Antibody variants against a bacterial HPt domain

The target is a bacterial HPt domain-containing protein, shown here as what may be a single domain of it. The site is a mostly helical surface with many acidic and basic side chains, and the binder is an antibody Fv with a heavy and a light chain.

Target: MSKEFEIGLSLIRKVMPELEALLNAQDKLSARKMVNALFHPITASAYQIRVGSGPRKDELLKVLTPLVSQMRELSDLEALKESVRKLLEVLKDIEEELSATQEQKNV

Starting Fv: VH: QVQLQESGPGLVKPSETLSLTCTVSGFSPSSRRVHWVRQAPGKGLEWLGVIFQDGATRYNTPFTSRLTISVDTSKNQFSLKLSSVTAADTAVYYCARLGSLPFRHWGQGTLVTVSS VL: EIVLTQSPDFQSVTPKEKVTITCRASQSVGEWLHWYQQKPDQSPKLLIKHANTLESGIPSRFSGSGSGTDFTLTINSLEAEDAATYYCQQSDSAPYTFGQGTKLEIK

Here is the predicted structure of the unmutated complex.
């Protein structure tokens, strides 16, 4: 996993509570403040993931790219939430793969 | 050693509610979700729905008025309730992981027959 | 809702032949398309994930290709044990959906 990819994952992890809170937003107005806080870290993460190398890079970019657009426009709150759910799934899969590699290395 | 096991009554009378559970092990139901799928005899696979980590549910369109999916993380169980059943609801019911990384393990399936 | 249409519905095939099954999505699903094999009285078995990634433990005669709306499952040199029904499934957006299935039988 490249350094850029690690930085990209770190950027997402720093805003994990805000991503999870966004799933509980009831309307676009309540979501706007959360999205304003998320937009730049998520956009920076997408860039770092794109220029780096790491597990599930293509799947991660497939989710991050539309998520950035959806945050910018905020035209469909349920579509935005669906993209956040996919992001959380892909991140868990990456963490499981990284943990498996670390166990293999330590054994 | 991911395992999923469906359980339920086998026979349900028309107009009653079908209730199933999917007991899981080898992963946390609080971090990963299962999806429900059914297959009528001799027919194809039909996705029913899922409950996400945030508690939101998504149901296949024909089932939105009759289907309830829930999770009890303390029991490692996902549950399905389908109300007002008819013979058309006779099927093998499966639980499986179908999200962004589908997993090769499905439950064994449980046949539910809707008959008088 | 994203409709997946498989072709053919049924095919009778001779062992050792190449088999091609197609899946067409009613709108783009990117690479969020997966293939399953189901034998009589068994649960479905994952073959291919994310359009073209072979699942661990699946024979290399199985391969997948495509992206967007047009996908193909290929079995190079069919074995007798490959007689089964094959399904495509999309996980791009809920409601997630399956194709209607393709049944392969051995002549």
């Amino acid at each position: 996993m490249s350094k850029e990819f690690e930085i990209g994952l770190s950027l997402i992890r720093k805003v994990m509570p805000e991503l999870e809170a966004l799933l509980n937003a009831q309307d676009k107005l309540s979501a706007r403040k959360m999205v304003n806080a998320l937009f730049h870290p998520i956009t920076a993460s997408a860039y770092q993931i794109r220029v780096g190398s790491g597990p599930r890079k293509d799947e991660l970019l497939k989710v991050l790219t539309p998520l950035v657009s959806q945050m910018r426009e905020l035209s469909d709150l349920e579509a935005l939430k669906e993209s956040v759910r996919k992001l959380l799934e892909v991140l868990k899969d990456i963490e499981e793969e990284l943990s498996a590699t670390q166990e293999q290395k330590n054994v | 050693q991911v395992q999923l096991q469906e359980s339920g009554p086998g026979l349900v009378k028309p107009s009653e509610t079908l209730s199933l559970t999917c007991t899981v092990s080898g992963f946390s139901p609080s971090s990963r979700r299962v999806h429900w799928v059914r297959q009528a005899p001799g027919k194809g696979l039909e996705w029913l729905g899922v409950i996400f980590q945030d508690g939101a549910t998504r149901y296949n369109t024909p089932f939105t008025s009759r289907l309830t999916i829930s999770v009890d993380t303390s029991k490692n169980q996902f549950s399905l309730k389908l109300s007002s059943v008819t013979a058309a609801d006779t099927a093998v019911y499966y639980c499986a992981r179908l999200g962004s990384l589908p997993f090769r393990h499905w439950g064994q399936g449980t046949l539910v027959t809707v008959s008088s | 809702e994203i409709v997946l249409t498989q072709s053919p519905d049924f095919q009778s095939v001779t062992p050792k032949e190449k088999v091609t099954i197609t899946c067409r999505a009613s709108q783009s699903v990117g690479e969020w398309l997966h293939w399953y094999q189901q034998k009589p009285d068994q649960s479905p078995k994952l073959l291919i994930k994310h359009a073209n990634t072979l699942e661990s433990g699946i024979p290399s005669r199985f391969s997948g290709s495509g992206s967007g709306t047009d996908f193909t499952l290929t079995i190079n040199s069919l074995e007798a044990e490959d007689a089964a029904t094959y399904y495509c499934q999309q996980s791009d957006s809920a409601p997630y959906t399956f194709g209607q299935g393709t049944k392969l039988e051995i002549k």

Every structure and binding effect here is computed, not measured. Numbering is sequential along each chain. Antibody residues are marked heavy or light, and unmarked residues belong to the target. Each variant is built on and compared with the template, the best design so far, initially the starting Fv.

The first variant is light G30N + W32L + D92S. Light G30 has no lasting contact, light W32 rests on K62 and V63, and light D92 holds K86 by a salt bridge and a backbone hydrogen bond. Its predicted binding is far weaker than the template's. No reliable pose emerges. Losing the broad ring or the charge could explain this, but the changes cannot be separated.

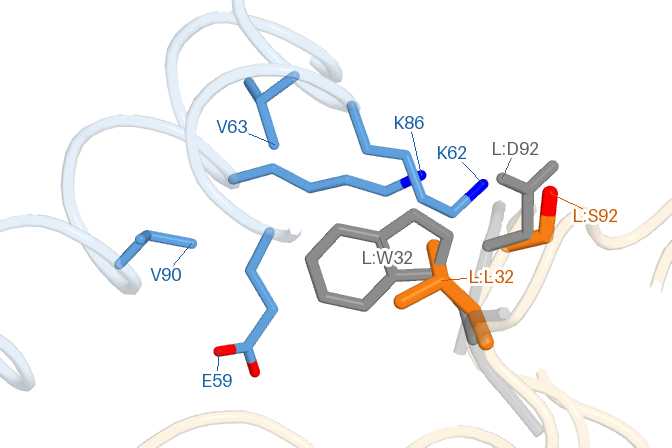
Light W32L and D92S laid onto the starting pose near E59, K62, V63, K86 and V90, with old side chains gray, new ones orange and target residues blue. Only one of the repeated predictions is pictured each time, with dashes for its possible hydrogen bonds; some don't hold up in repeat predictions, and the text doesn't count them.

Heavy F52Y adds a hydroxyl to a CDR-H2 ring that lies against R85. With this change, the modelled association seems to deteriorate. The antibody cannot be placed with confidence, so the contacts offer no explanation.

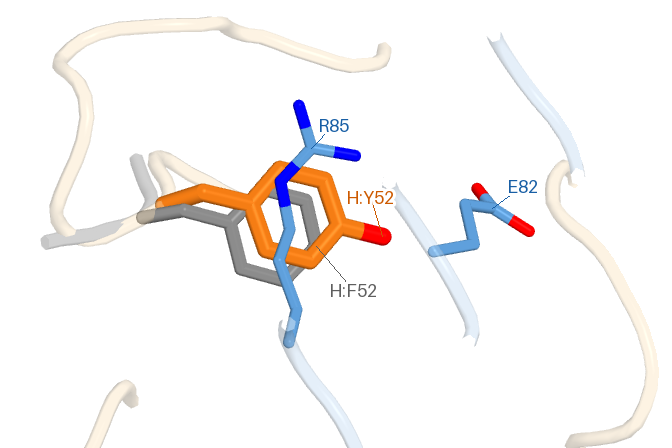
Heavy F52Y beside target E82 and R85.

Light Y96D puts an acid in place of a CDR-L3 ring that only grazes E82. In the predictions it roughly matches the template, which is retained. The aspartate finds no steady partner, while heavy R33 and Q53 pick up contacts with E89. The tyrosine apparently contributes little in this pose.

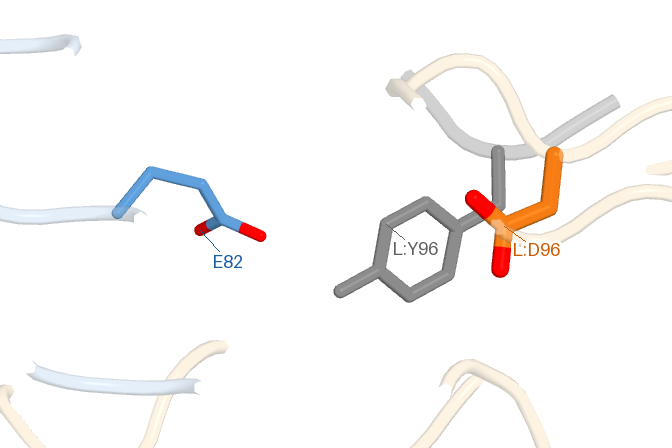
Light Y96D beside target E82.

Heavy R32L replaces a CDR-H1 arginine that leans on K92 and forms salt bridges with D93 and E96. Introducing it lowers the predicted affinity. The pose is uncertain, but leucine cannot pair with those acids, which is a plausible cause.

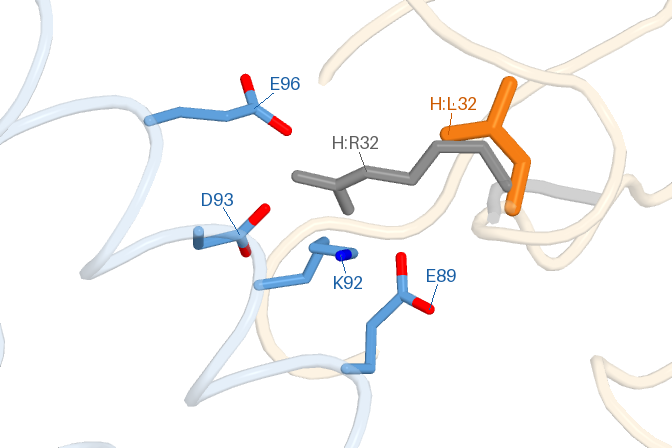
Heavy R32L near target E89, K92, D93 and E96.

Heavy S31I + heavy R32H + light D92E alters a serine that brushes K92, the arginine paired with D93 and E96, and the aspartate paired with K86. Against the template, the computed result is worse. There is no dependable pose. Histidine is shorter than arginine and mostly neutral, so lost salt bridges would fit both this result and heavy R32L, although the other changes may share the cost.

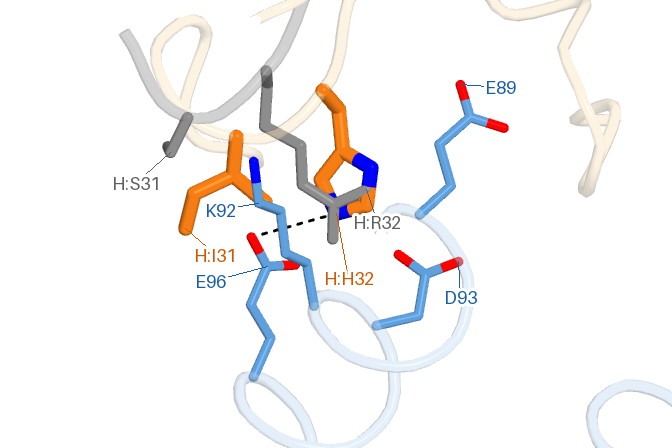
Heavy S31I and R32H near target E89, K92, D93 and E96.

Next is heavy S31G + F52I + L101G, at positions that respectively graze K92, cover R85 and lie against D93. This variant's modelled binding is weaker than the template's. Its placement is unresolved. The glycines may remove packing and loosen their loops, and isoleucine lacks a flat face for R85, but no single cause is isolated.

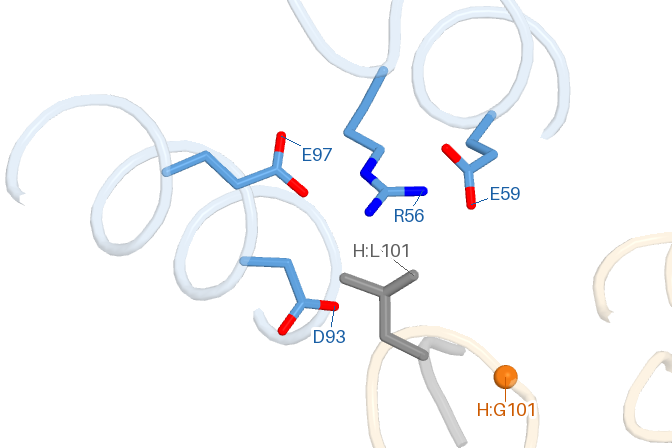
Heavy L101G laid onto the earlier pose, near target R56, E59, D93 and E97.

Heavy D54E lengthens the CDR-H2 acid that forms a salt bridge with R85. With it, the predicted association improves, and this variant becomes the template. Glutamate keeps the bridge and also reaches L23. Nearby, heavy Q53 bonds to the R85 backbone and heavy R33 engages E89 and D93, while heavy R32 lets go of K92, D93 and E96. The extra methylene probably adds nonpolar contact and lets the loops settle differently.

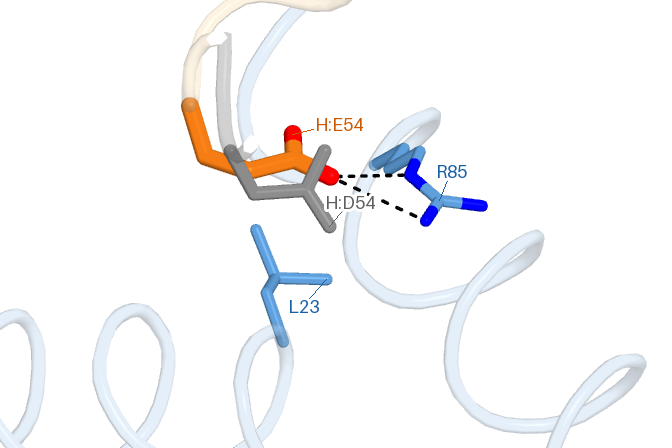
Heavy D54E beside target L23 and R85.

In heavy R33K + heavy F52N + light S93Y, the outgoing arginine contacts E89 and pairs with D93, the phenylalanine covers R85, and the serine skims E82. The set is predicted to underperform the template by a wide margin. No trustworthy pose results. Removing the ring over R85 is one candidate cause, as with heavy F52I, but neither replacement is tested alone.

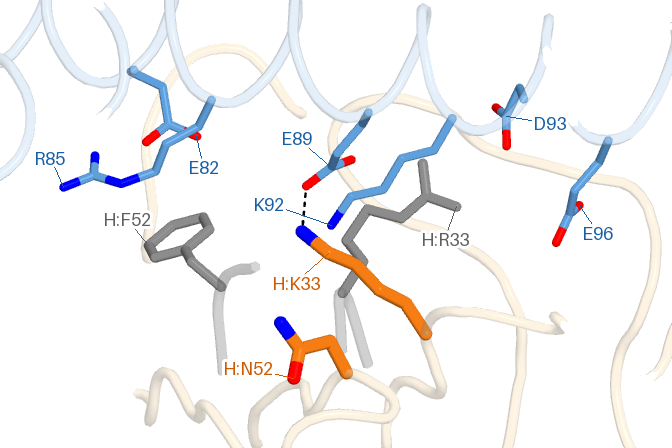
Heavy R33K and F52N near target E82, R85, E89, K92, D93 and E96.

Heavy F52Y is now made on the template carrying heavy E54, where the phenylalanine still lies against R85. Introducing it raises the predicted affinity, and it is carried forward. The ring stays on R85 and the tyrosine hydrogen bonds to E82. Heavy S31 and R32 gain contacts with K92, and heavy R32 pairs with E89, while heavy R33 releases D93 and heavy Q53 leaves R85. The same change fared worse alongside heavy D54, so the longer acid probably allows a pose that suits the hydroxyl.

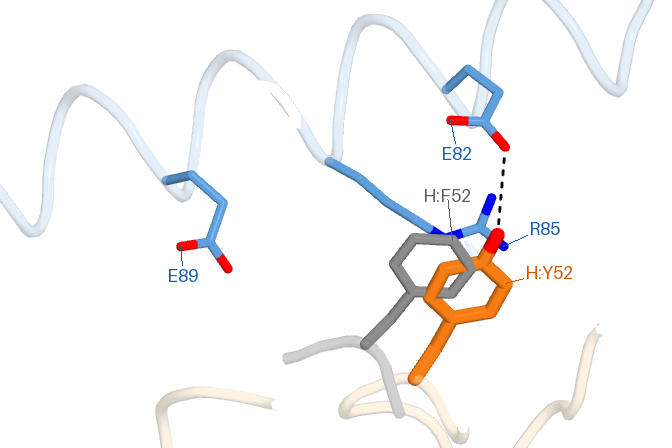
Heavy F52Y among target E82, R85 and E89.

Heavy E54Q neutralizes the side chain that touches L23 and pairs with R85. The prediction comes out worse than for the template. Glutamine only brushes L23, N24 and R85, and the contacts of heavy S100 and L101 shift. Since the two side chains are nearly the same size, this position seems to need charge as well as reach.

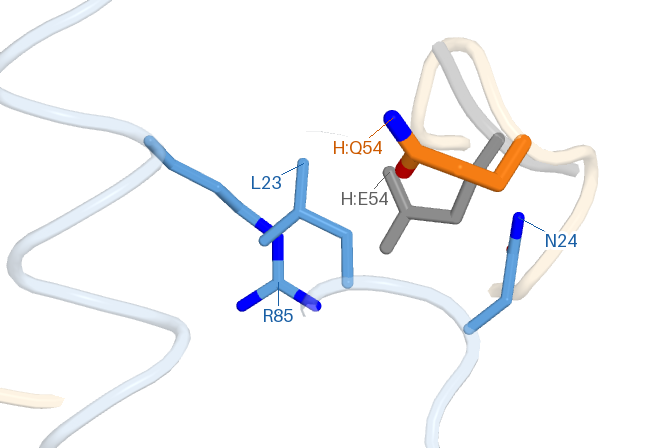
Heavy E54Q near target L23, N24 and R85.

Heavy R33E reverses the charge of a residue that has no steady target contact in the current template. This variant's computed binding is stronger, and it becomes the template. Heavy E33 lies against E89 and hydrogen bonds to it through its own backbone, despite their like charges. Heavy L98 also meets E89, heavy S100 moves from K86 to R56 and E59, and heavy L101 leaves D93. The benefit may come from removing a bulky arginine more than from adding an acid.

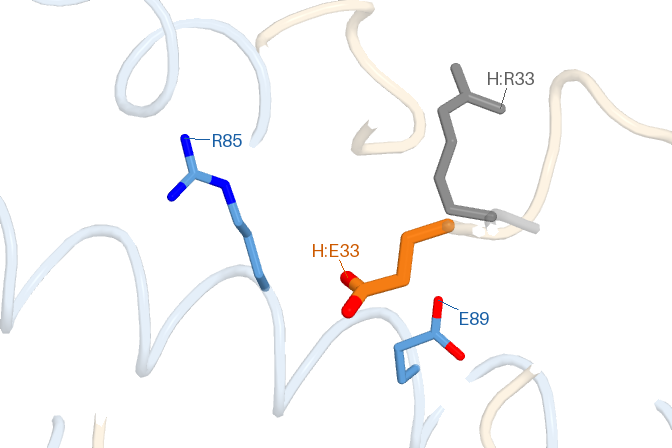
Heavy R33E beside target R85 and E89.

Light S91A removes the hydroxyl from a CDR-L3 residue whose backbone bonds to K86. With alanine, the modelled association seems to weaken. That bond survives and light H50 gains contact with E59, but heavy E33 loses its backbone bond to E89. The local contacts do not explain the result; the serine may help shape the loop.

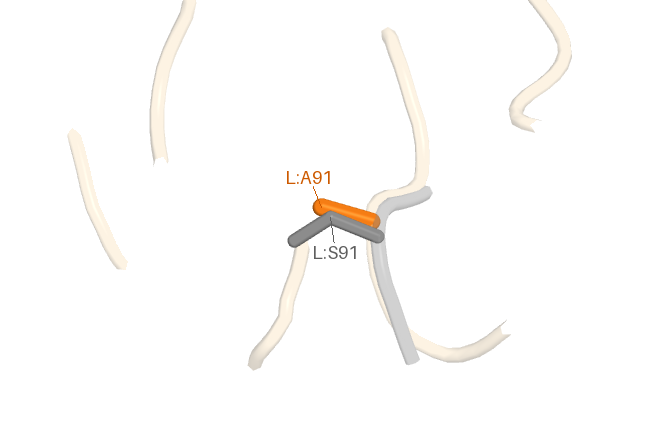
Light S91A, with no target residue close enough to draw.

Heavy E33S + heavy F103L + light E31D changes the acid against E89, a CDR-H3 ring with no stable target contact, and the acid paired with K62. The set outperforms the template in the predictions, and all three changes are kept. Heavy S33 bonds to E89 through both backbone and side chain, heavy L103 makes no steady contact, and light D31 preserves the K62 bridge. Elsewhere, heavy Q53 regains the R85 backbone, heavy L101 reaches V63 and light Y96 settles on E82. Trading repulsion for a hydrogen bond at E89 is a plausible contribution, though it is not isolated.

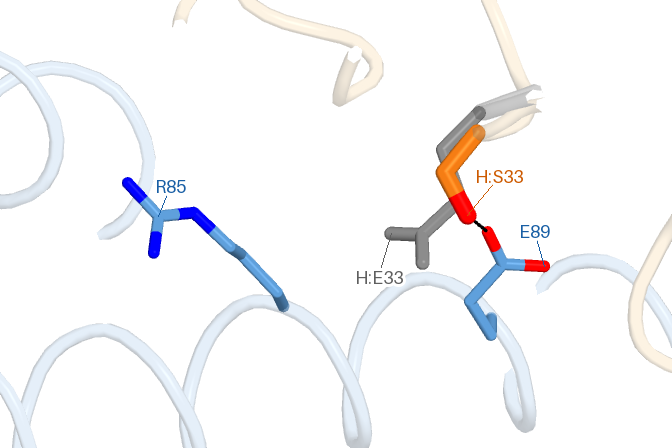
Heavy E33S beside target R85 and E89.

Light H50R puts a long, positive side chain where a CDR-L2 histidine rests on K62. Introducing it sharply reduces the predicted affinity. The arginine forms a salt bridge with E59 but sits close to K62, and light K49 approaches R56. Light W32 loses K62, heavy L101 loses V63 and heavy Q53 loses its bond to R85. Repulsion and disturbed packing probably outweigh the new bridge.

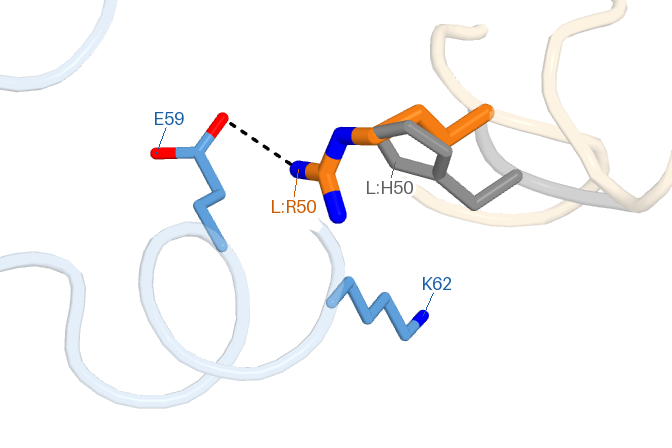
Light H50R beside target E59 and K62.

Light W32F shrinks the CDR-L1 ring that spans K62, V63 and K86. Compared with the template, it is computed to be worse. Phenylalanine keeps V63 and K86 but no longer covers K62, and light K49 nears the like-charged R56. The larger indole seems better suited to this patch, consistent with the earlier variant containing light W32L.

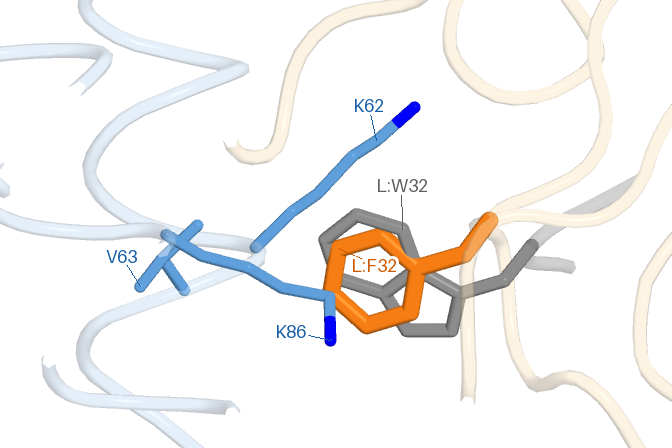
Light W32F among target K62, V63 and K86.

Heavy G99P stiffens CDR-H3 at a glycine that just skims D93. This variant's expected binding is weaker than the template's. Proline makes no lasting contact, heavy L98 loses E89, and heavy S100 trades its bond to R56 for contact with K86. The restricted backbone probably pulls these neighbors out of position.

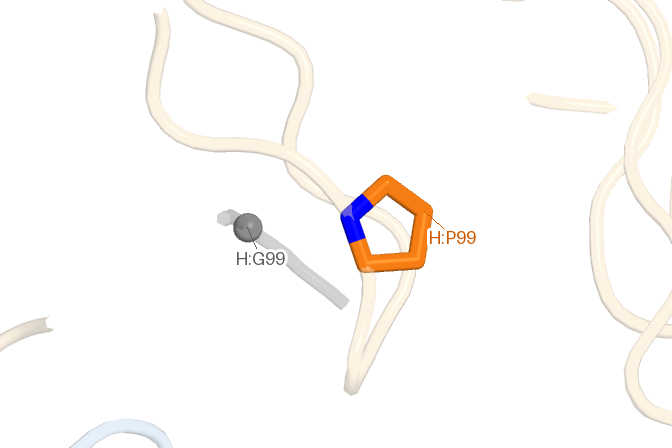
Heavy G99P, with the earlier binder laid onto the variant's pose and no target residue close enough to draw.

Light A94F enlarges a CDR-L3 residue in faint contact with E82. Its predicted standing is about level with the template, so it is not kept. The ring lies against E82 and heavy L101 gains E59, but light S91 and D92 lose their backbone bonds to K86 and light W32 loses V63. Gains and losses appear to cancel.

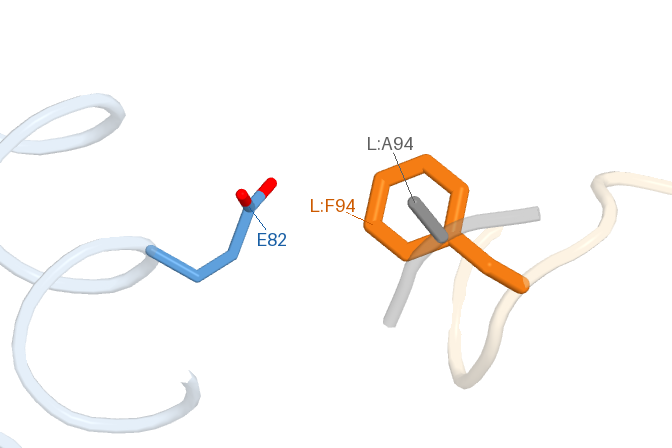
Light A94F beside target E82.

The best design overall differs from the start by heavy R33S + F52Y + D54E + F103L and light E31D. It is predicted to bind far better than the starting Fv, and its interface is modelled with confidence.

Final Fv: VH: QVQLQESGPGLVKPSETLSLTCTVSGFSPSSRSVHWVRQAPGKGLEWLGVIYQEGATRYNTPFTSRLTISVDTSKNQFSLKLSSVTAADTAVYYCARLGSLPLRHWGQGTLVTVSS VL: EIVLTQSPDFQSVTPKEKVTITCRASQSVGDWLHWYQQKPDQSPKLLIKHANTLESGIPSRFSGSGSGTDFTLTINSLEAEDAATYYCQQSDSAPYTFGQGTKLEIK

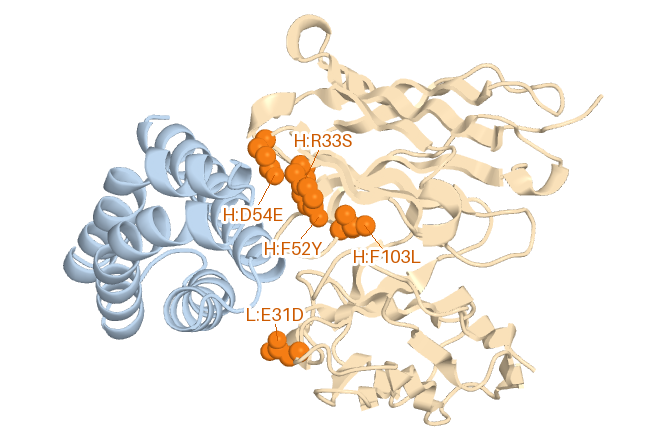
The final complex, with the target pale blue, the antibody pale orange and side chains that differ from the start as orange spheres.

On the heavy chain, the predictions favor side chains matched to the helical run of E82, R85, E89, K92, D93 and E96. Heavy 54 does best as glutamate, with the charge for R85 and the reach for L23. Once that is present, tyrosine at heavy 52 covers R85 and bonds to E82. Arginine at heavy 32 pairs with E89, D93 and E96, supported by heavy R97, which was never varied. A small hydrogen-bonding residue at heavy 33 appears to suit E89, though serine is tested only in combination. Glycine is preferred to proline at heavy 99, in the loop that lays heavy L101 on V63, K86 and V90.

On the light chain, they favor tryptophan at light 32 across K62, V63 and K86, histidine over arginine at light 50, and serine over alanine at light 91. An acid at light 31 pairs with K62, and the backbones of light 91 and 92 hold K86. They argue against neutralizing heavy 32 or 54, shrinking the ring at light 32, stiffening CDR-H3 with proline, and adding positive charge beside K62, even when that brings a new salt bridge.